A binder for this site on a type II toxin-antitoxin system HicA family toxin had to meet different kinds of chemistry side by side: a strand edge with exposed backbone hydrogen-bonding groups, and a helix that mixed aliphatic side chains with charged ones. All structures and outcomes described here were predicted by computation, and none was checked by experiment.

Target sequence: MRLTPVSRSDLIERLRVLGWQGPFPGRKHQHMAKGNIQLTIPNPHGGREIGVNLLQIILKEAGISRDEWLSRR

Starting antibody Fv: VH: EVQLVQSGAEVKKPGASVKVSCKASGYTFTSYTIHWVRQAPGQGLEWIGGIFIEYGIMVYRRKFQGRVTMTADTSTSTVYMELSSLRSEDTAVYYCARRDDNGALDVWGQGTLVTVSS VL: DVQVTQSPSSLSASVGDRVTITCRSSQSLLNSDGKNLLSWYLHKPGKAPQLLIYEASSRASGVPDRFSGSGSGTDFTLTISSLQPEDFATYYCMQYWESPLTFGQGTKVEIK

Co-folded model of the target and the binder:
Amino acid sequence: MRLTPVSRSDLIERLRVLGWQGPFPGRKHQHMAKGNIQLTIPNPHGGREIGVNLLQIILKEAGISRDEWLSRR
Amino acid sequence: EVQLVQSGAEVKKPGASVKVSCKASGYTFTSYTIHWVRQAPGQGLEWIGGIFIEYGIMVYRRKFQGRVTMTADTSTSTVYMELSSLRSEDTAVYYCARRDDNGALDVWGQGTLVTVSS
Amino acid sequence: DVQVTQSPSSLSASVGDRVTITCRSSQSLLNSDGKNLLSWYLHKPGKAPQLLIYEASSRASGVPDRFSGSGSGTDFTLTISSLQPEDFATYYCMQYWESPLTFGQGTKVEIK
């Protein structure tokens, strides 16, 4: 199953399903937290979707496997 | 060819802040994440967090939440890590490292000693 | 968090010896692509750490052939086939299956 672009709100919702808390306020960006890590949430210009390249980076940096992510479609 | 060059050693008092720089060269600065790892005297390596510069994506270890900020200046290809409310246990060598496409830390800076003493 | 534990914590060896260091993970590091997300680093005091092995067994660019990695799932090994004087260092494994990235406690290799 391939990664597809997601809206910012869908990213947040799926992260919540994966056990992330938030979003919480921050200086420039809101952030979400799970366990011992905190992740900033992008806010694309004009309400655009988060593209596959950026999503791949988010998942890698958050330590979320492709299988975990896709299991919550 | 890929290099990360860090700022020099710092001596700070408890309660102060320190800002360590990491200048990148030899690759497309905005395409990779930069991570920070520290080593306290007599201890192993501890991951602090990382930043993807282009989109402002930051991941921090929660124990540093509220005390660590990572920023970047694309005009100078430099990442900064600022650690505030310093304590004696923050005495360590701080390394920046690039996270490669495989997810490993393939290029490291030379390290910056931060000493926190009263 | 995923924990990785190294053994031994230190060892002494002579130039030319075969050295083996183990790293055990609290969970499998195998991803859906069949890659084991474990890396090995060499670190000398006053120097930058150096990536030796990524994906458990792939040698990083410029790393001598005497360094090899093996293992899968939870059990991993770094082998130095013929120890050289410059290999006196502390070695770390790191899991990158998830964040936070976590390192083993280190293995100090001392030349006799």

Residues are numbered sequentially along each chain, and binder residues are marked VH or VL. At the start, the backbones of VH Met58 and Tyr60 paired with target Thr40 and Gln38 on the strand. VH Phe52, Tyr55 and Ile57 covered the helix around target Leu54, Ile57 and Ile58. Target Glu61 took hydrogen bonds from VH Thr33 and His35 and formed a salt bridge with VH Arg99.

The takeaway for the first candidate, VH R99Y/VL S99D, was that predicted binding deteriorated. VH Arg99, in CDR-H3, had lain against target Lys60 while pairing with Glu61. VL Ser99, in CDR-L3, had touched target Ile37 and hydrogen-bonded to the Glu61 backbone. The variant could not be placed reliably. Removing a positive charge and adding a negative one near a glutamate was plausibly unfavorable, but the two effects could not be separated.

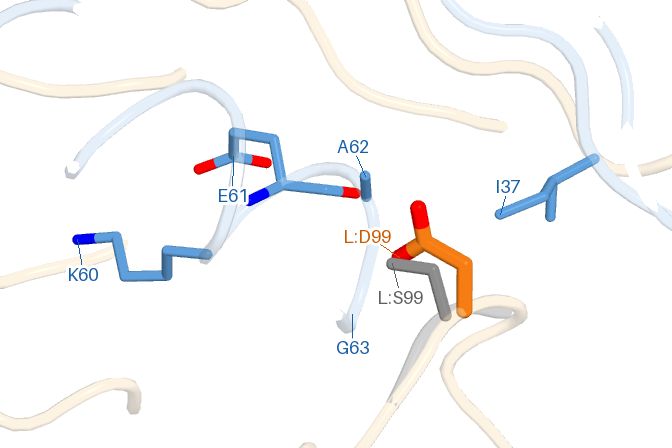
VL S99D, overlaid on the earlier pose near target Ile37 and Glu61, with the old side chain gray, the new one orange and target residues blue. These views use one predicted model apiece and draw its polar contacts as dashes; the text follows the consensus of the predictions, so the two can differ.

The VH G56N variant showed essentially unchanged binding in the prediction. The CDR-H2 glycine had made a backbone hydrogen bond to target Thr40, whereas asparagine only grazed His29 and Thr40. VH Met58 lost its packing against Thr40, while VL Asp33 gained a salt bridge to target Arg66. These shifts may have offset one another, and the substitution was not kept.

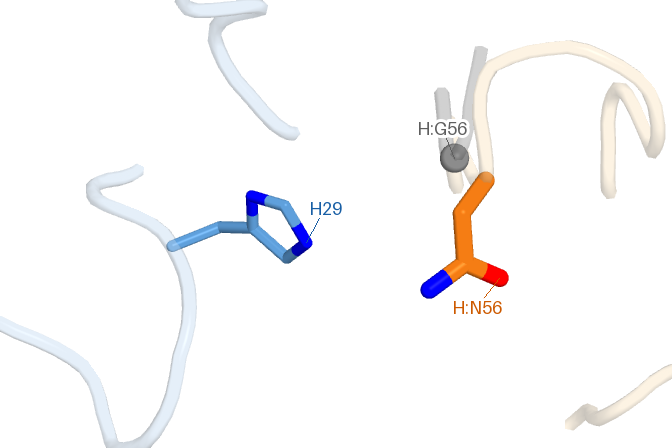
VH G56N beside target His29.

In the VH F52I/R99F variant, predicted recognition of the target was poorer. VH Phe52, in CDR-H2, had rested on target Ile57, and VH Arg99 had engaged Lys60 and Glu61. No dependable arrangement emerged for their replacements. Phenylalanine could not have preserved the arginine's salt bridge, although this candidate alone did not establish which substitution was responsible.

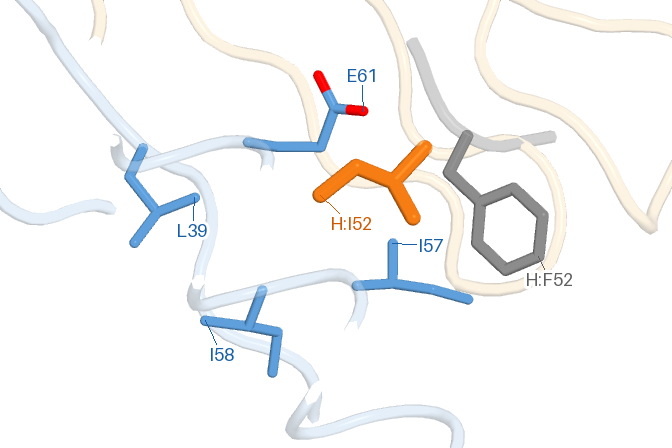
VH F52I, overlaid on the earlier pose, with target Leu39, Ile57, Ile58 and Glu61.

If given VL E98R, the binder was expected to bind about as strongly as before. The CDR-L3 glutamate had only brushed target Gly63, and arginine reached target Glu68 to form a salt bridge. An ion pair at the rim of an interface competes with water, which may explain why this one added so little. The starting design remained the running best.

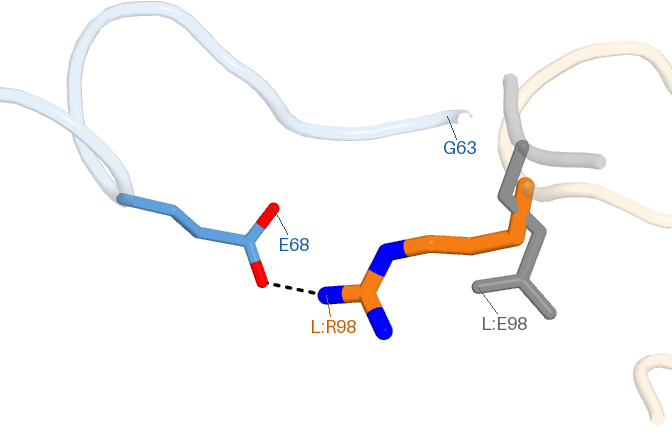
VL E98R with target Gly63 and Glu68.

Judged against the running best, VL S99T conferred diminished predicted binding. Serine had fitted against target Ile37 while bonding to the Glu61 backbone, but the threonine variant had no trustworthy placement. Since threonine retains a hydroxyl, its extra methyl group may have crowded the site or turned that hydroxyl away from its partner.

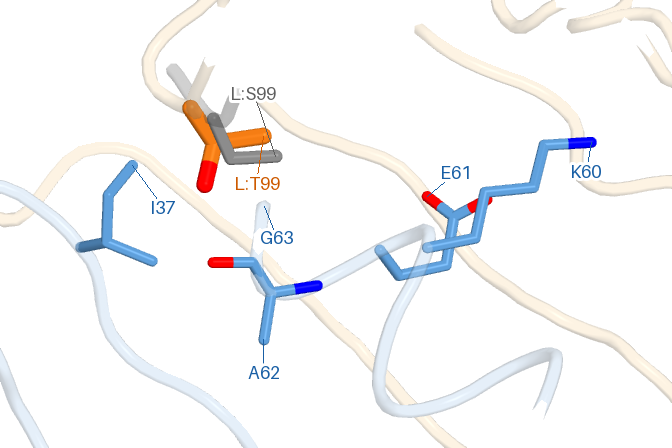
VL S99T with target Ile37 and the stretch from Lys60 to Gly63.

On the matter of VL S99V, modelled binding suffered. Valine is branched like threonine and also lacks the hydroxyl with which serine could bond to the target's Glu61 backbone. Its own contacts remained uncertain. Together, these candidates suggested that added hydrophobic bulk near target Ile37 was a poor exchange for a small polar side chain.

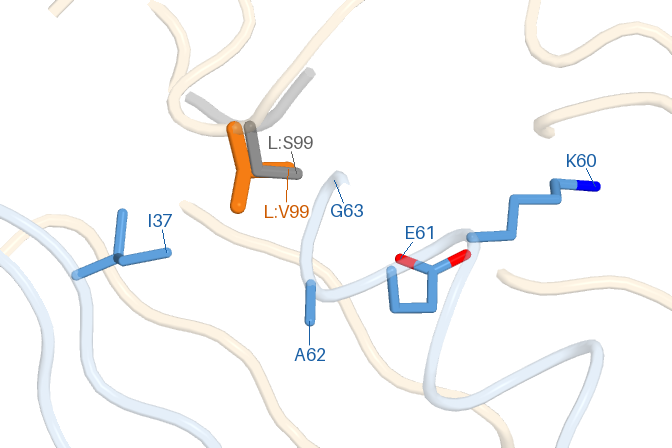
VL S99V near target Ile37, Glu61 and Ala62.

For VH R99E/VL S99F, the takeaway was a decline in computed binding. The arginine paired with target Glu61 became a like-charged glutamate, and the serine beside target Ile37 became a large aromatic residue. Repulsion and crowding were both reasonable explanations, but with simultaneous substitutions and no reliable model of the complex, neither could be singled out.

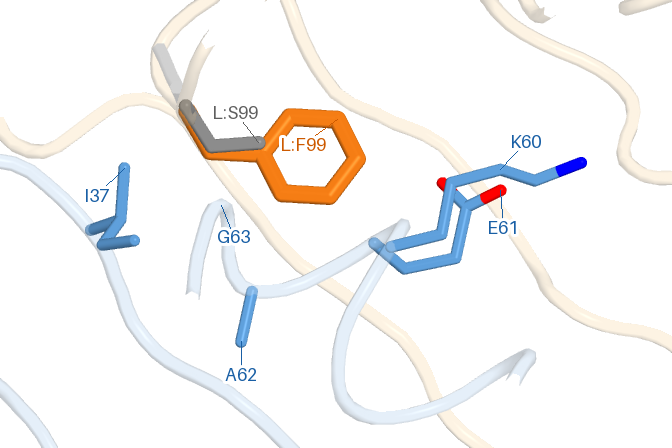
VL S99F, overlaid on the earlier pose, near target Ile37, Glu61 and Ala62.

The VL S32N variant showed reduced predicted binding to the target. This CDR-L1 serine had made only glancing contact with target Asp67, and the variant's position on the target was unresolved. The contacts did not explain the loss.

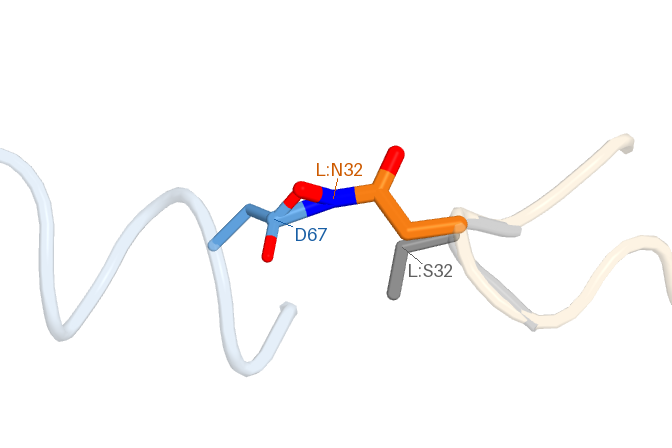
VL S32N beside target Asp67.

In the variant carrying VH F52I alone, modelled recognition of the target was far better. Phenylalanine had packed against target Ile57 only, while isoleucine met Ile57, Ile58 and Glu61. A branched aliphatic side chain apparently fitted this helix face better than a flat ring. Elsewhere, VH Arg62 gained packing against target Gln38 and VH Asp101 a backbone hydrogen bond to Lys60, although VH Val59 lost its packing against Ile37. This candidate became the running best, and it pointed to R99F as the liability in the earlier VH F52I/R99F pair.

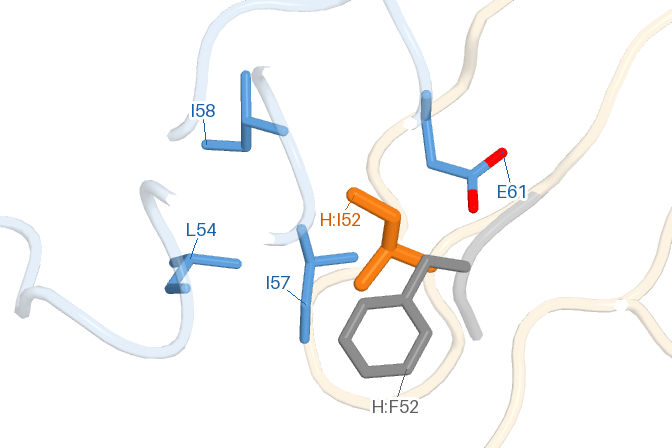
VH F52I with target Leu54, Ile57, Ile58 and Glu61.

With VH G56E added, the binder was predicted to bind more strongly. In the running best, the glycine had scarcely reached target Thr40, whereas glutamate formed a salt bridge with Lys28 in a target loop. Neutral asparagine had made no difference here, albeit on the starting design, so the benefit probably came from the charge. The substitution was carried forward with VH F52I.

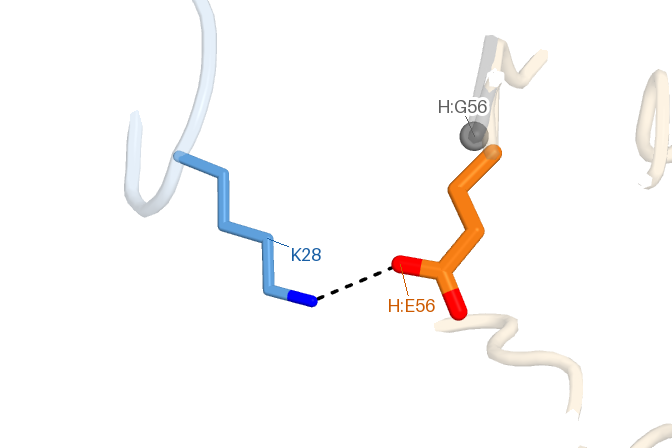
VH G56E beside target Lys28.

Against that running best, VH V59N conferred greatly diminished binding in the model. The CDR-H2 valine had packed against target Glu61. Asparagine kept that contact, added packing against Leu39 and hydrogen-bonded to the Glu61 backbone, so the contacts alone did not account for the result. Stripping water from an amide between the strand and helix may have cost more than the new bond repaid. Valine stayed.

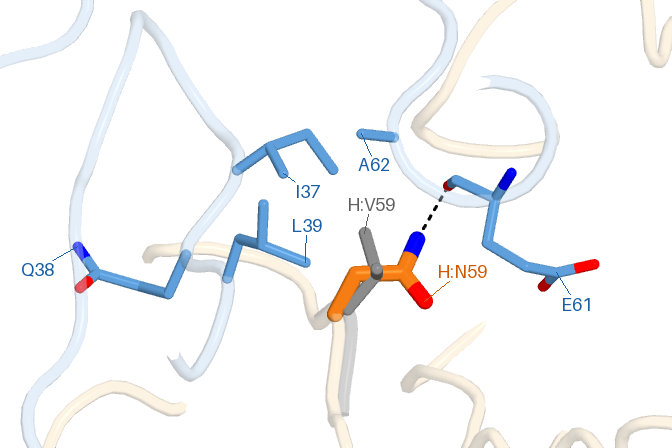
VH V59N among target Ile37, Gln38, Leu39, Glu61 and Ala62.

As for VH D100A/VL E98G, predicted binding improved. In CDR-H3, alanine preserved the aspartate's backbone hydrogen bond to target Lys60. In CDR-L3, glycine skimmed target Gly63 just as glutamate had. The only new feature, VH Arg99 lying close to the like charge of Lys60, offered no explanation. Shedding carboxylates that had no salt-bridge partner on the target may have helped, but neither substitution could be credited alone. Both entered the running best.

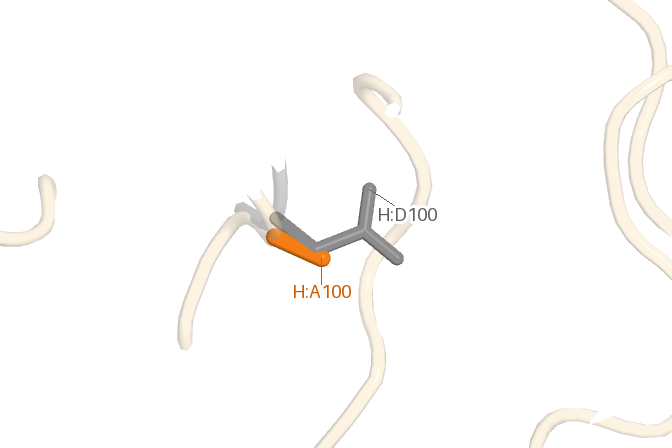
VH D100A, with no target residue close enough to be drawn.

The takeaway for VH M58L/G103F was that computed binding held steady. In CDR-H2, leucine reproduced methionine's packing and backbone hydrogen bonds with target Thr40. In CDR-H3, phenylalanine lay against target Lys60, which glycine had hardly touched. Lys60 gained a hydrogen bond with the VL Tyr96 backbone but lost those with VH Ala100 and Asp101. This looked like an even trade, and the pair was not kept.

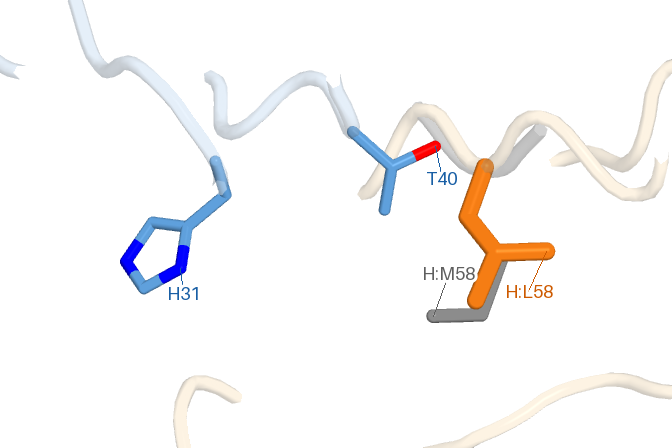
VH M58L with target His31 and Thr40.

The VH M58L/R99F variant showed sharply reduced predicted binding. Methionine had paired with target Thr40 and arginine with Glu61, but no credible complex was obtained for the variant. Because leucine had been tolerated in the preceding candidate, the likelier cause was loss of the arginine, whose salt bridge seemed to outweigh any repulsion from target Lys60.

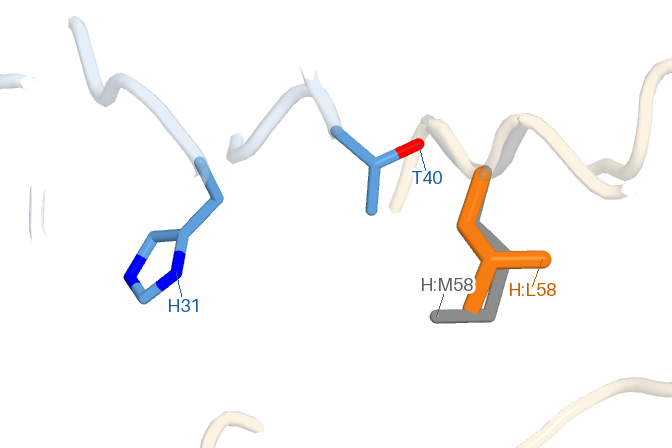
VH M58L in this candidate, beside target His31 and Thr40.

In the VH A100Q variant, recognition of the target was predicted to be intact. Alanine's backbone hydrogen bond to target Lys60 gave way to a marginal contact, and VH Gln65 lost its hydrogen bond to target Gln38. VH Arg99 no longer packed against Lys60 but also escaped its nearby charge, which may have compensated. Alanine was retained.

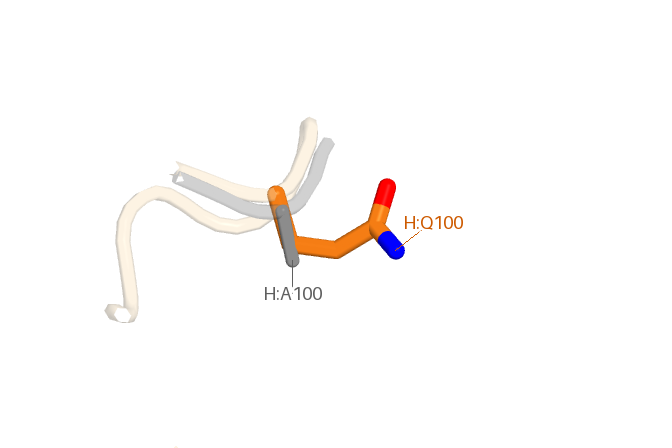
VH A100Q, with no target residue near enough to appear.

If changed by VH T33V/R99L, the binder was expected to bind far less strongly. VH Thr33, in CDR-H1, had packed against target Glu61 and hydrogen-bonded to it, while VH Arg99 had supplied the countercharge. The new contacts could not be assigned with confidence, but neither valine nor leucine has a polar side chain to offer. The pair probably left the carboxylate poorly satisfied, with each substitution's share unknown.

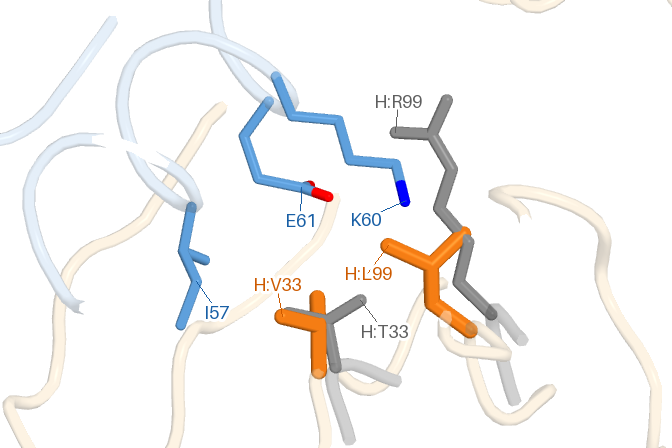
VH T33V/R99L with target Ile57, Lys60 and Glu61.

The best design overall carried VH F52I/G56E/D100A and VL E98G. Its interface was modelled with confidence, and its predicted binding was far better than that of the start.

Final sequence: VH: EVQLVQSGAEVKKPGASVKVSCKASGYTFTSYTIHWVRQAPGQGLEWIGGIIIEYEIMVYRRKFQGRVTMTADTSTSTVYMELSSLRSEDTAVYYCARRADNGALDVWGQGTLVTVSS VL: DVQVTQSPSSLSASVGDRVTITCRSSQSLLNSDGKNLLSWYLHKPGKAPQLLIYEASSRASGVPDRFSGSGSGTDFTLTISSLQPEDFATYYCMQYWGSPLTFGQGTKVEIK

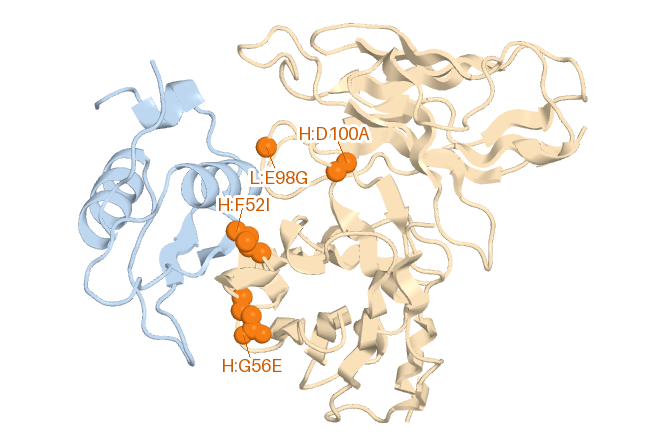
The whole final complex, with the target pale blue, the binder pale orange and side chains that differ from the start as orange spheres.

Taken together, the predictions favored a binder that surrounded target Glu61 with polar partners: VH Thr33, His35 and the positively charged Arg99, with a small serine at VL 99 bonding to its backbone. On the hydrophobic part of the helix they favored isoleucine over phenylalanine at VH 52, alongside VH Tyr55 and Ile57, with nonpolar valine nearby at VH 59. An acidic side chain at VH 56 suited target Lys28. Along the strand and adjoining loop, VH 58, 60 and 62 paired backbone to backbone with target Thr40, Gln38 and Asn36. Small neutral residues at VH 100 and VL 98 were preferred, as a pair, to acidic ones.

The predictions argued against branched or larger residues at VL 99 and against asparagine at VH 59 or VL 32. Every candidate that replaced VH Arg99 also fared worse, though each carried a second substitution. Extra contacts alone were a poor guide, since neither a salt bridge to target Glu68 nor aromatic packing against Lys60 came with a predicted gain.